# Designing a minibinder against a DUF2914 domain

A phenylalanine on one strand of the target, a bacterial DUF2914 domain-containing protein, is the landmark of the site where this 67-residue minibinder sits. All structures and binding outcomes here come from computation, and none has been measured.

Target sequence: MRPGKKTILVQAVMCEGVQNYSPVNPAVVFSIDSGSGKISCFTAFDPVAKKMFILHNWFHQGRIVTRKKLSLKPPKWSTFSSIQLREMDKGPWSIEISDPRGKIFKTLRFSITD

Starting binder: GKKVRRKKNFEFSEKELFAFLSQFNKKAAKKFIKYLKKKKAYDKKGGIFRITAKQMMKFQDFLDAEQ

Predicted structure:
């Protein structure tokens, strides 16, 4: 494929983790036991037109928690970010997947429950 | 063992399911419930939806349609 003008998001999921560049147990709802645990946002782009950055912007109940800056490289690229969740982090979450200029590729929504 | 795990299975009354999904998007929730009824994930006698993690993942498609 010739490098084009567009970088295209082809997969975006929340998951328990990432192994061998693949999401493990993707879902929309996750439970949390007492203590803390990790959750991941996996994104894959195909094609990637040129070397660039993207952001995973993590929101809890509509408020920004963290922004994770991630590199993409041609011709296609998968990447992920993770956060540690605690008991206080239950409820609705969203991830904005964006470029550095603020253009949104997609917003994922998920929930953390008991 | 893992502290954060996907919920594999769900059991909701229609009211409970609507309330849960409406936290994200009310229109998407209505459409998804209609979809689940067509897919027979709904036990009419008991008024209960029994939903797998895979079926719940389909809700993201309904959310995408409402962006």
């Amino acid at each position: 494929m010739r490098p084009g003008k567009k970088t295209i998001l082809v997969q975006a999921v929340m998951c328990e983790g990432v192994q061998n560049y693949s999401p493990v147990n993707p879902a929309v709802v996750f439970s949390i036991d007492s203590g803390s645990g990790k959750i991941s946002c996996f994104t894959a782009f195909d094609p990637v037109a040129k070397k660039m950055f993207i952001l995973h912007n993590w929101f809890h109940q509509g408020r920004i928690v963290t922004r994770k800056k991630l590199s993409l490289k041609p011709p296609k690229w998968s990447t992920f970010s993770s956060i540690q969740l605690r008991e206080m982090d239950k409820g609705p979450w969203s991830i904005e997947i964006s470029d550095p200029r603020g253009k949104i590729f997609k917003t994922l929504r998920f929930s953390i429950t008991d | 063992g893992k502290k954060v795990r996907r919920k594999k299975n769900f059991e909701f009354s229609e009211k409970e399911l609507f309330a849960f999904l409406s936290q994200f998007n009310k229109k998407a929730a209505k459409k998804f419930i209609k979809y689940l009824k067509k897919k027979k994930a709904y036990d009419k006698k008991g008024g209960i939806f029994r939903i797998t993690a895979k079926q719940m993942m389909k809700f993201q498609d309904f959310l995408d349609a409402e962006q």

That phenylalanine is F30. The binder's first strand runs beside target V29 to S31, while its first and third helices lie against the region around target R109 and S111. Each step makes one or more swaps in the parent, the best binder so far, and is judged against it.

1. What happens with R5A in the binder's first strand and F20M in its first helix? The pair is predicted to weaken binding sharply, and the parent stays. R5 makes backbone hydrogen bonds with target S31, and F20 rests on target V29 and S111. The variant has no reliable pose, so its contacts are unknown and neither swap can be singled out.

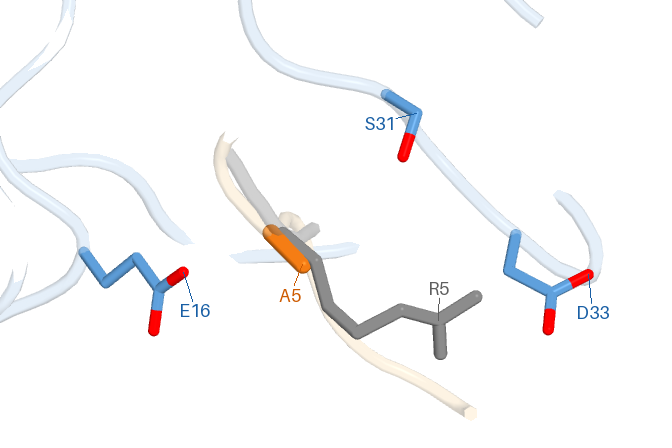
R5A near target E16, S31 and D33, with the old side chain gray, the new one orange and target residues blue. Throughout, dashed lines are the polar contacts of just the one model drawn; the text counts only contacts that most of the models share.

2. How does K7F, in the loop after the first strand, fare? The modelled interface deteriorates severely, and the swap is dropped. K7 pairs its backbone with target V29 and lies against V29, F30 and S31. With F7, the binder cannot be placed with confidence. A rigid ring may fit poorly where a flexible, charged chain lay.

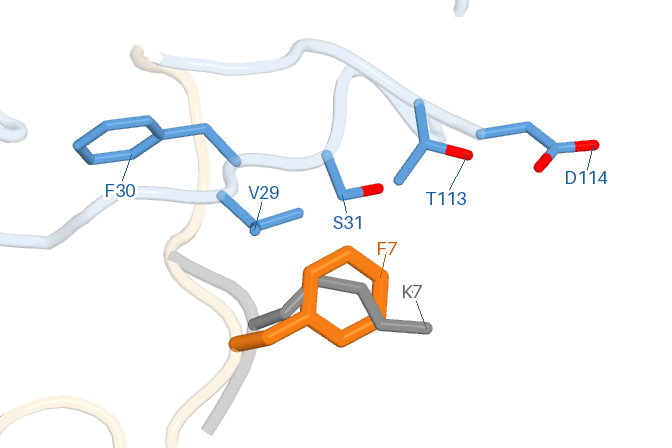
K7F near target V29, F30, S31, T113 and D114.

3. What does K8E, a charge reversal in the same loop, do? It is predicted to strengthen binding, and the variant becomes the parent. Neither K8 nor E8 touches the target steadily. Nearby, binder R6 gains a hydrogen bond to the backbone of target P26, while R5 and K7 each lose some contact with target S31. The benefit is presumably indirect, perhaps from easing repulsion in a very basic stretch of the binder.

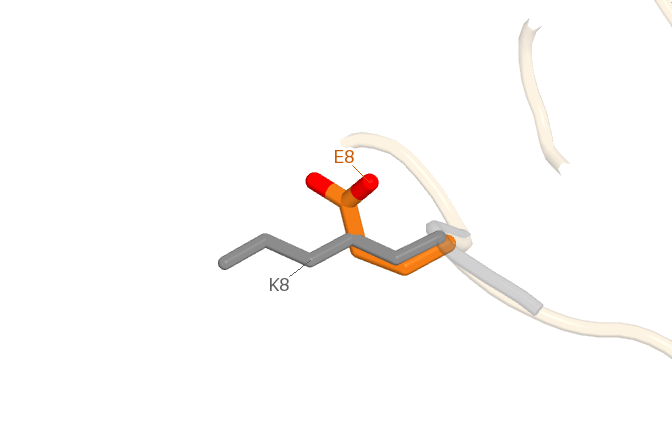
K8E, with no target residue close enough to be drawn.

4. What follows from K3A, just before the first strand, together with F20A? Predicted binding weakens greatly, so the parent stands. K3 has a backbone pairing with target D33 and touches S36, while F20 covers target V29 and S111. Alanine would leave most of the ring's space empty, but no dependable pose emerges to show which swap matters.

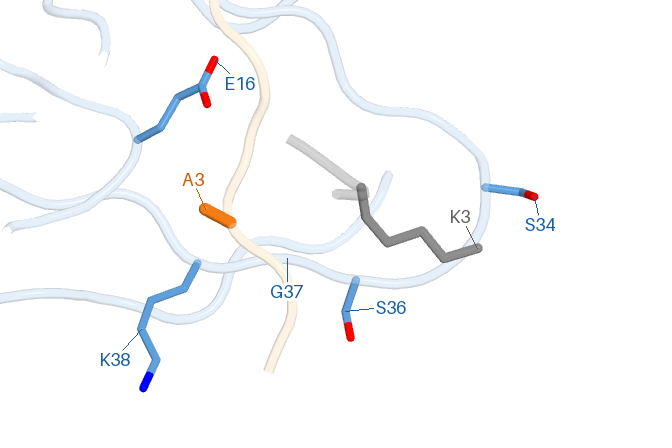
K3A laid onto the parent's pose, near target S34, S36, G37 and K38.

5. How does the binder respond to V4T and R6I in the first strand, plus F20I? The modelled interface deteriorates badly, and all three are discarded. V4 sits among target F30, I32, G37 and L85, a largely nonpolar patch where a threonine hydroxyl may be unwelcome. Isoleucine cannot offer the side-chain hydrogen bonds that R6 makes to target N25 and P26, nor the flat face of F20. These remain possibilities, since the variant's placement is uncertain.

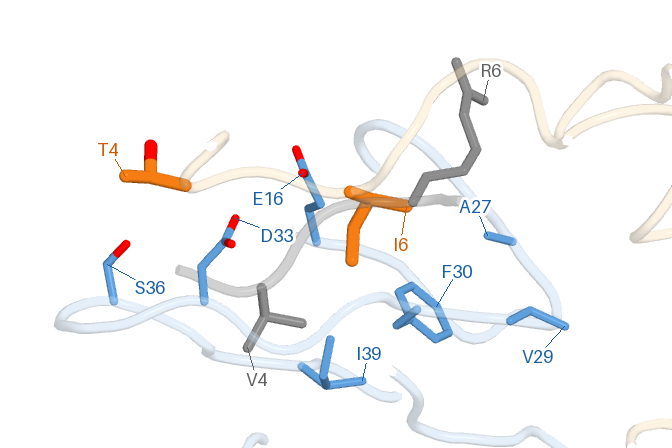
R6I and V4T near target E16, A27, V29, F30 and I39.

6. What about R6A alone? It is predicted to weaken binding by a wide margin and is not kept. A6 retains the backbone hydrogen bond to target E16 and still touches N25 and F30, but the hydrogen bonds to N25 and P26 vanish, as does packing on A27. Binder K3 also loses its pairing with target D33. Arginine's reach and polar tip probably help hold this strand in place.

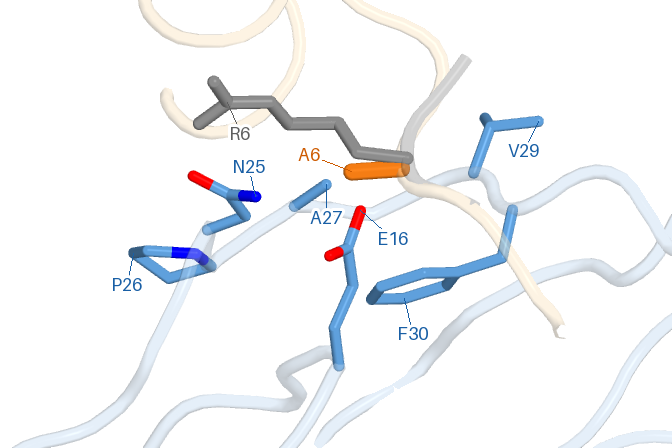
R6A near target E16, N25, P26, A27 and F30.

7. Where do V4I and F20N lead? The modelled interface deteriorates, and the parent is retained. I4 touches the same target residues as valine. N20, by contrast, has no steady contact where the ring lay on target V29 and S111, and binder F24 loses S111 as well. The small polar residue at position 20 is the likelier cause, though it is not tested alone.

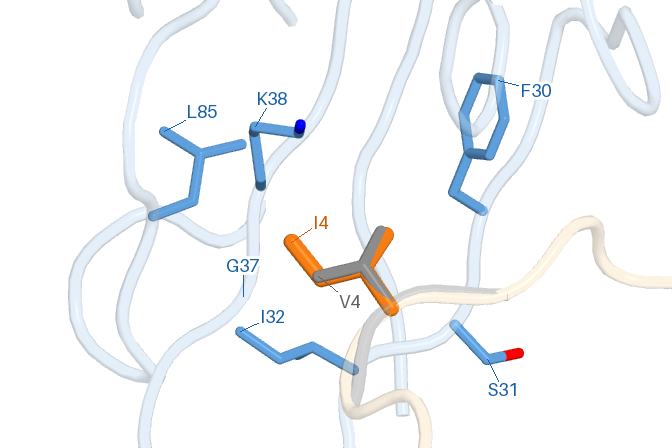
V4I near target F30, I32, G37 and L85.

8. What comes of combining V4S, R6Y and K7Y? Together they are predicted to weaken binding heavily, and none is carried forward. Serine offers little to the patch around target I32 and L85, and tyrosines replace the flexible, charged chains beside target N25 and V29. No trustworthy pose results, so the contacts cannot apportion the loss.

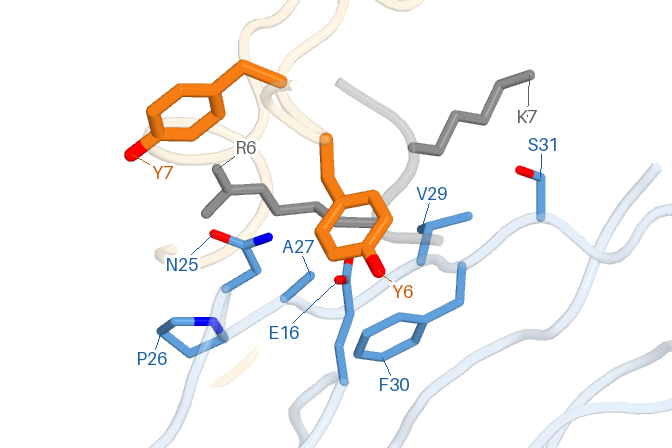
R6Y and K7Y laid onto the parent's pose, near target N25, P26, V29 and F30.

9. What is the effect of Q23Y in the first helix with L63A in the third? The modelled interface improves, and both swaps join the parent. Q23 only grazes target P92, whereas Y23 packs against P92 and Q61, and aromatic rings often sit well on proline. A63 still touches target R109, while binder Q60 gains packing and a hydrogen bond there. The new ring, the extra room near R109, or both could be responsible.

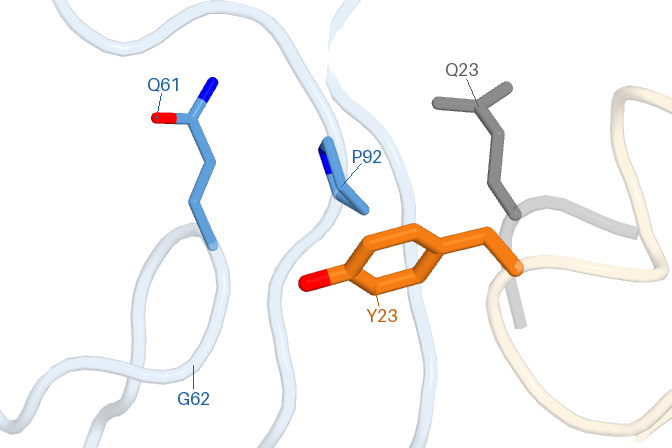
Q23Y near target Q61, G62 and P92.

10. How do R6Q, F10M in the second strand and Q60Y in the third helix play out? Binding is predicted to weaken markedly, leaving the parent unchanged. Q6 keeps the backbone bond to target E16 but loses the bonds to N25 and P26. Y60 trades glutamine's hydrogen bonds with target R109 for one to S111. M10 extends from target V29 to S111 and T113, yet the added contact apparently cannot offset the losses.

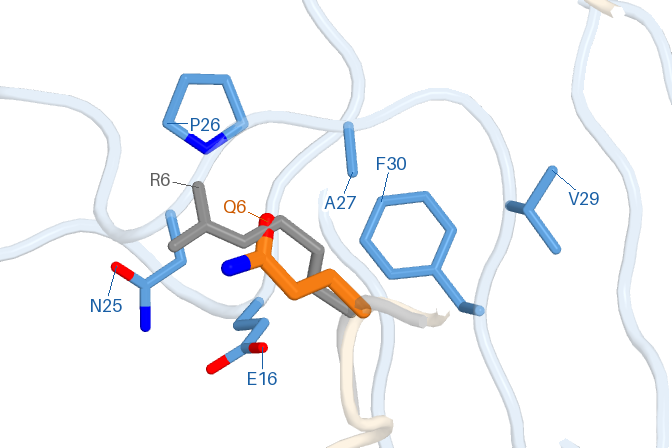
R6Q near target E16, N25, P26, A27 and F30.

11. What if V4I accompanies R6A? This is predicted to weaken binding, and the pair is set aside. I4 stays in valine's patch, though without touching target I39. A6 again lacks the hydrogen bonds to target N25 and P26, a likely reason for the decline. The drop is smaller than in step 6, but the parent differs too, so isoleucine cannot be credited with softening it.

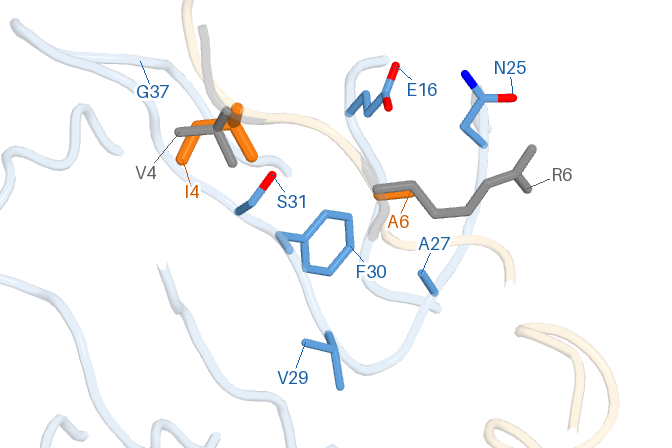
V4I and R6A near target E16, N25, A27, F30 and G37.

12. What results from V4F, F10L and, in the third helix, D64N? The modelled interface deteriorates steeply, so the parent holds. F4 reaches target S31, K38 and I112 but leaves F30, while L10 still rests on target V29. Neutral N64 touches target K106 and bonds to the backbone of T107, giving up aspartate's salt bridges with K106 and R109. An oversized ring and the missing charge are both plausible causes.

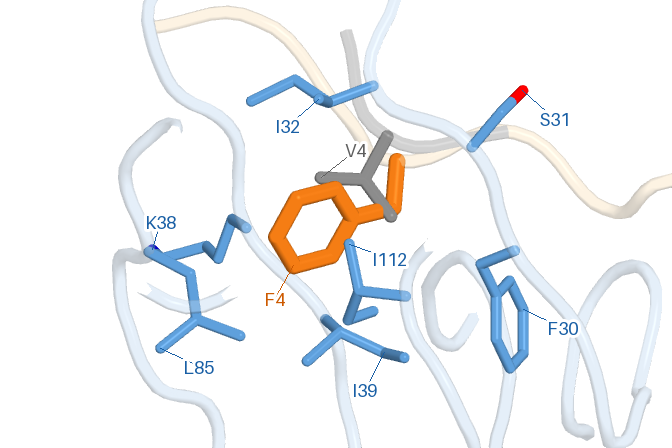
V4F near target F30, I32, K38, L85 and I112.

13. How does K3V fare alongside R6Y? A large weakening of binding is predicted, and both are rejected. K3 only brushes the target around D33 in this parent, whereas R6 hydrogen-bonds to target N25 and P26. That makes R6Y the stronger suspect, but the variant yields no credible pose to check.

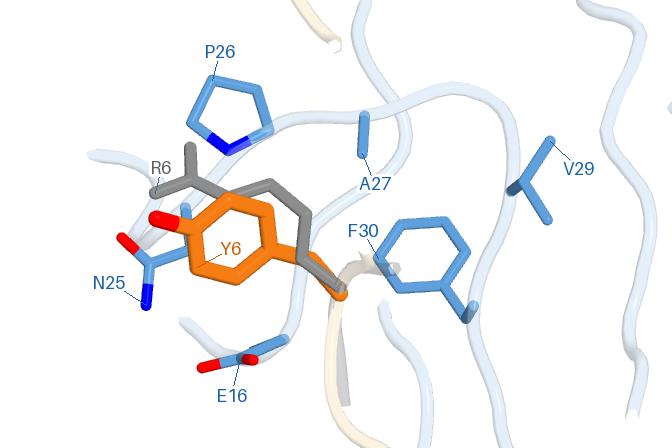
R6Y near target E16, N25, P26, A27 and F30.

14. What do V4I, F59W and Q60N do together? They are predicted to strengthen binding, and this variant takes over as parent. I4 fills the patch of target F30, I32, G37 and L85. In the third helix, W59 just reaches target R109, where F59 had no steady contact. The shorter N60 keeps a hydrogen bond to R109 but sheds glutamine's other contacts. Binder K7 gains packing on target F30 and a bond to the backbone of D114, while R6 loses P26 and F30. These mixed changes do not identify which swap helps.

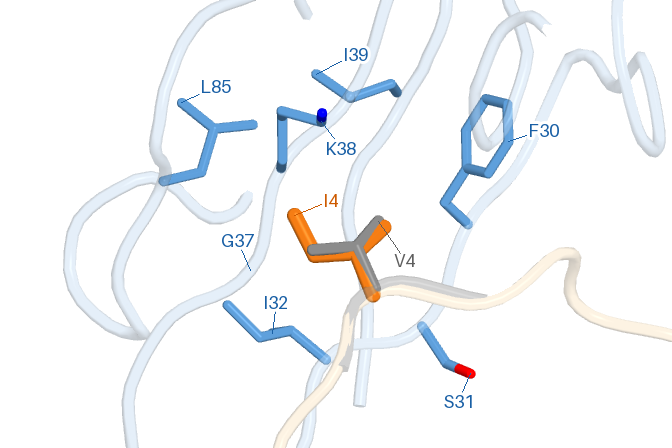
V4I near target F30, I32, G37, I39 and L85.

15. What happens with K7R and D64E, which both preserve charge? The modelled interface deteriorates dramatically, and neither is adopted. R7 adds hydrogen bonds to target S31 and T113 but stops packing on F30. The longer E64 keeps the salt bridge with target R109 and merely touches K106, while binder N60 loses its bond to R109. Side-chain length and shape seem to matter as well as charge at one or both positions.

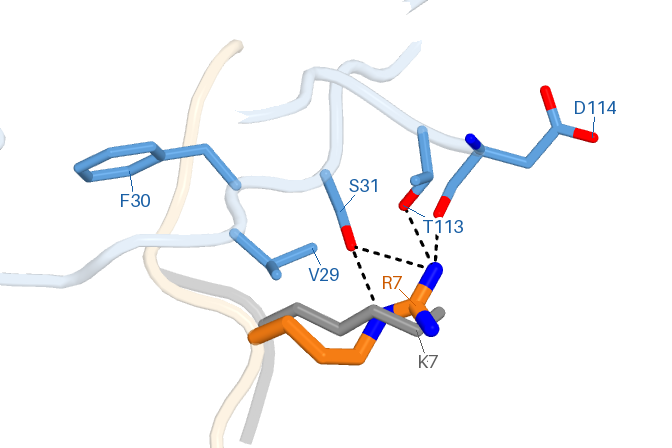
K7R near target V29, F30, S31, T113 and D114.

16. What does D64W do on its own? It is predicted to weaken binding substantially, and the parent remains. W64 lies against target F105, K106 and T107, but the salt bridges with K106 and R109 are gone, and binder K7 loses its hold on target F30 and D114. As steps 12 and 15 also suggest, this basic spot seems to suit a short acid that engages both charges.

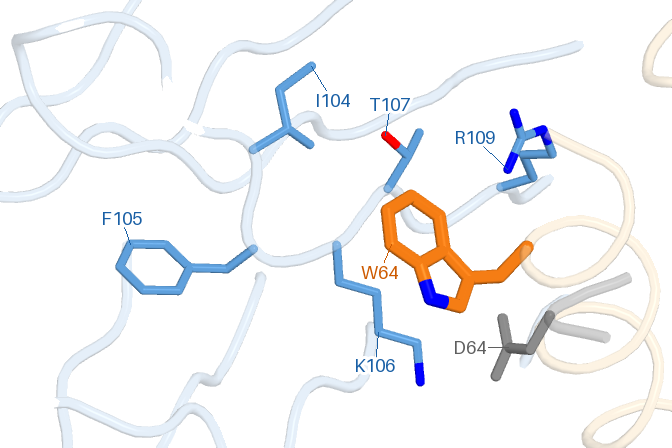
D64W near target F105, K106, T107 and R109.

The best design overall comes from step 14 and carries V4I, K8E, Q23Y, F59W, Q60N and L63A. It is predicted to bind far more strongly than the starting binder, with a confidently modelled interface.

Final binder: GKKIRRKENFEFSEKELFAFLSYFNKKAAKKFIKYLKKKKAYDKKGGIFRITAKQMMKWNDFADAEQ

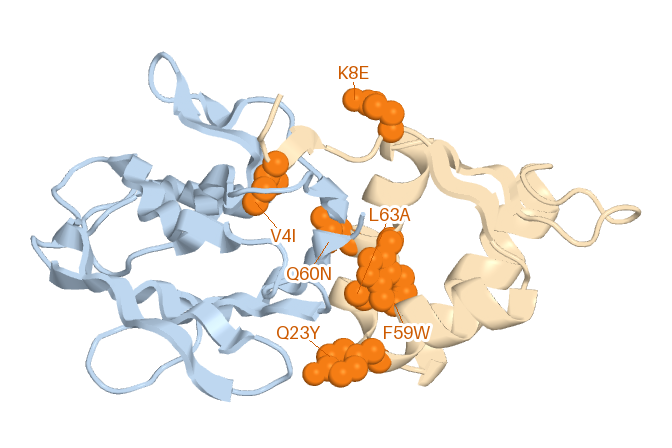
The whole final complex, with the target pale blue, the binder pale orange and the side chains that differ from the start as orange spheres.

For this target, the predictions favor a binder strand that pairs its backbone with target V29 and S31. Along it, they favor valine or isoleucine at position 4 for the patch around target F30, I32 and L85, arginine at 6 to reach target N25, and lysine at 7 beside target V29. Glutamate is preferred to lysine at 8, away from direct contact.

In the helices, the favored design has F20 over target V29 and S111, with Y23 and F24 on target P92. Around target R109 it places an amide at 60, alanine at 63 and aspartate at 64, which also pairs with target K106.

The clearest things to avoid are alanine at 6, phenylalanine at 7 and tryptophan at 64, each costly on its own in the predictions. Replacing F20, or putting a polar or aromatic residue at 4, also looks unfavorable, though those swaps appear only in combination with others.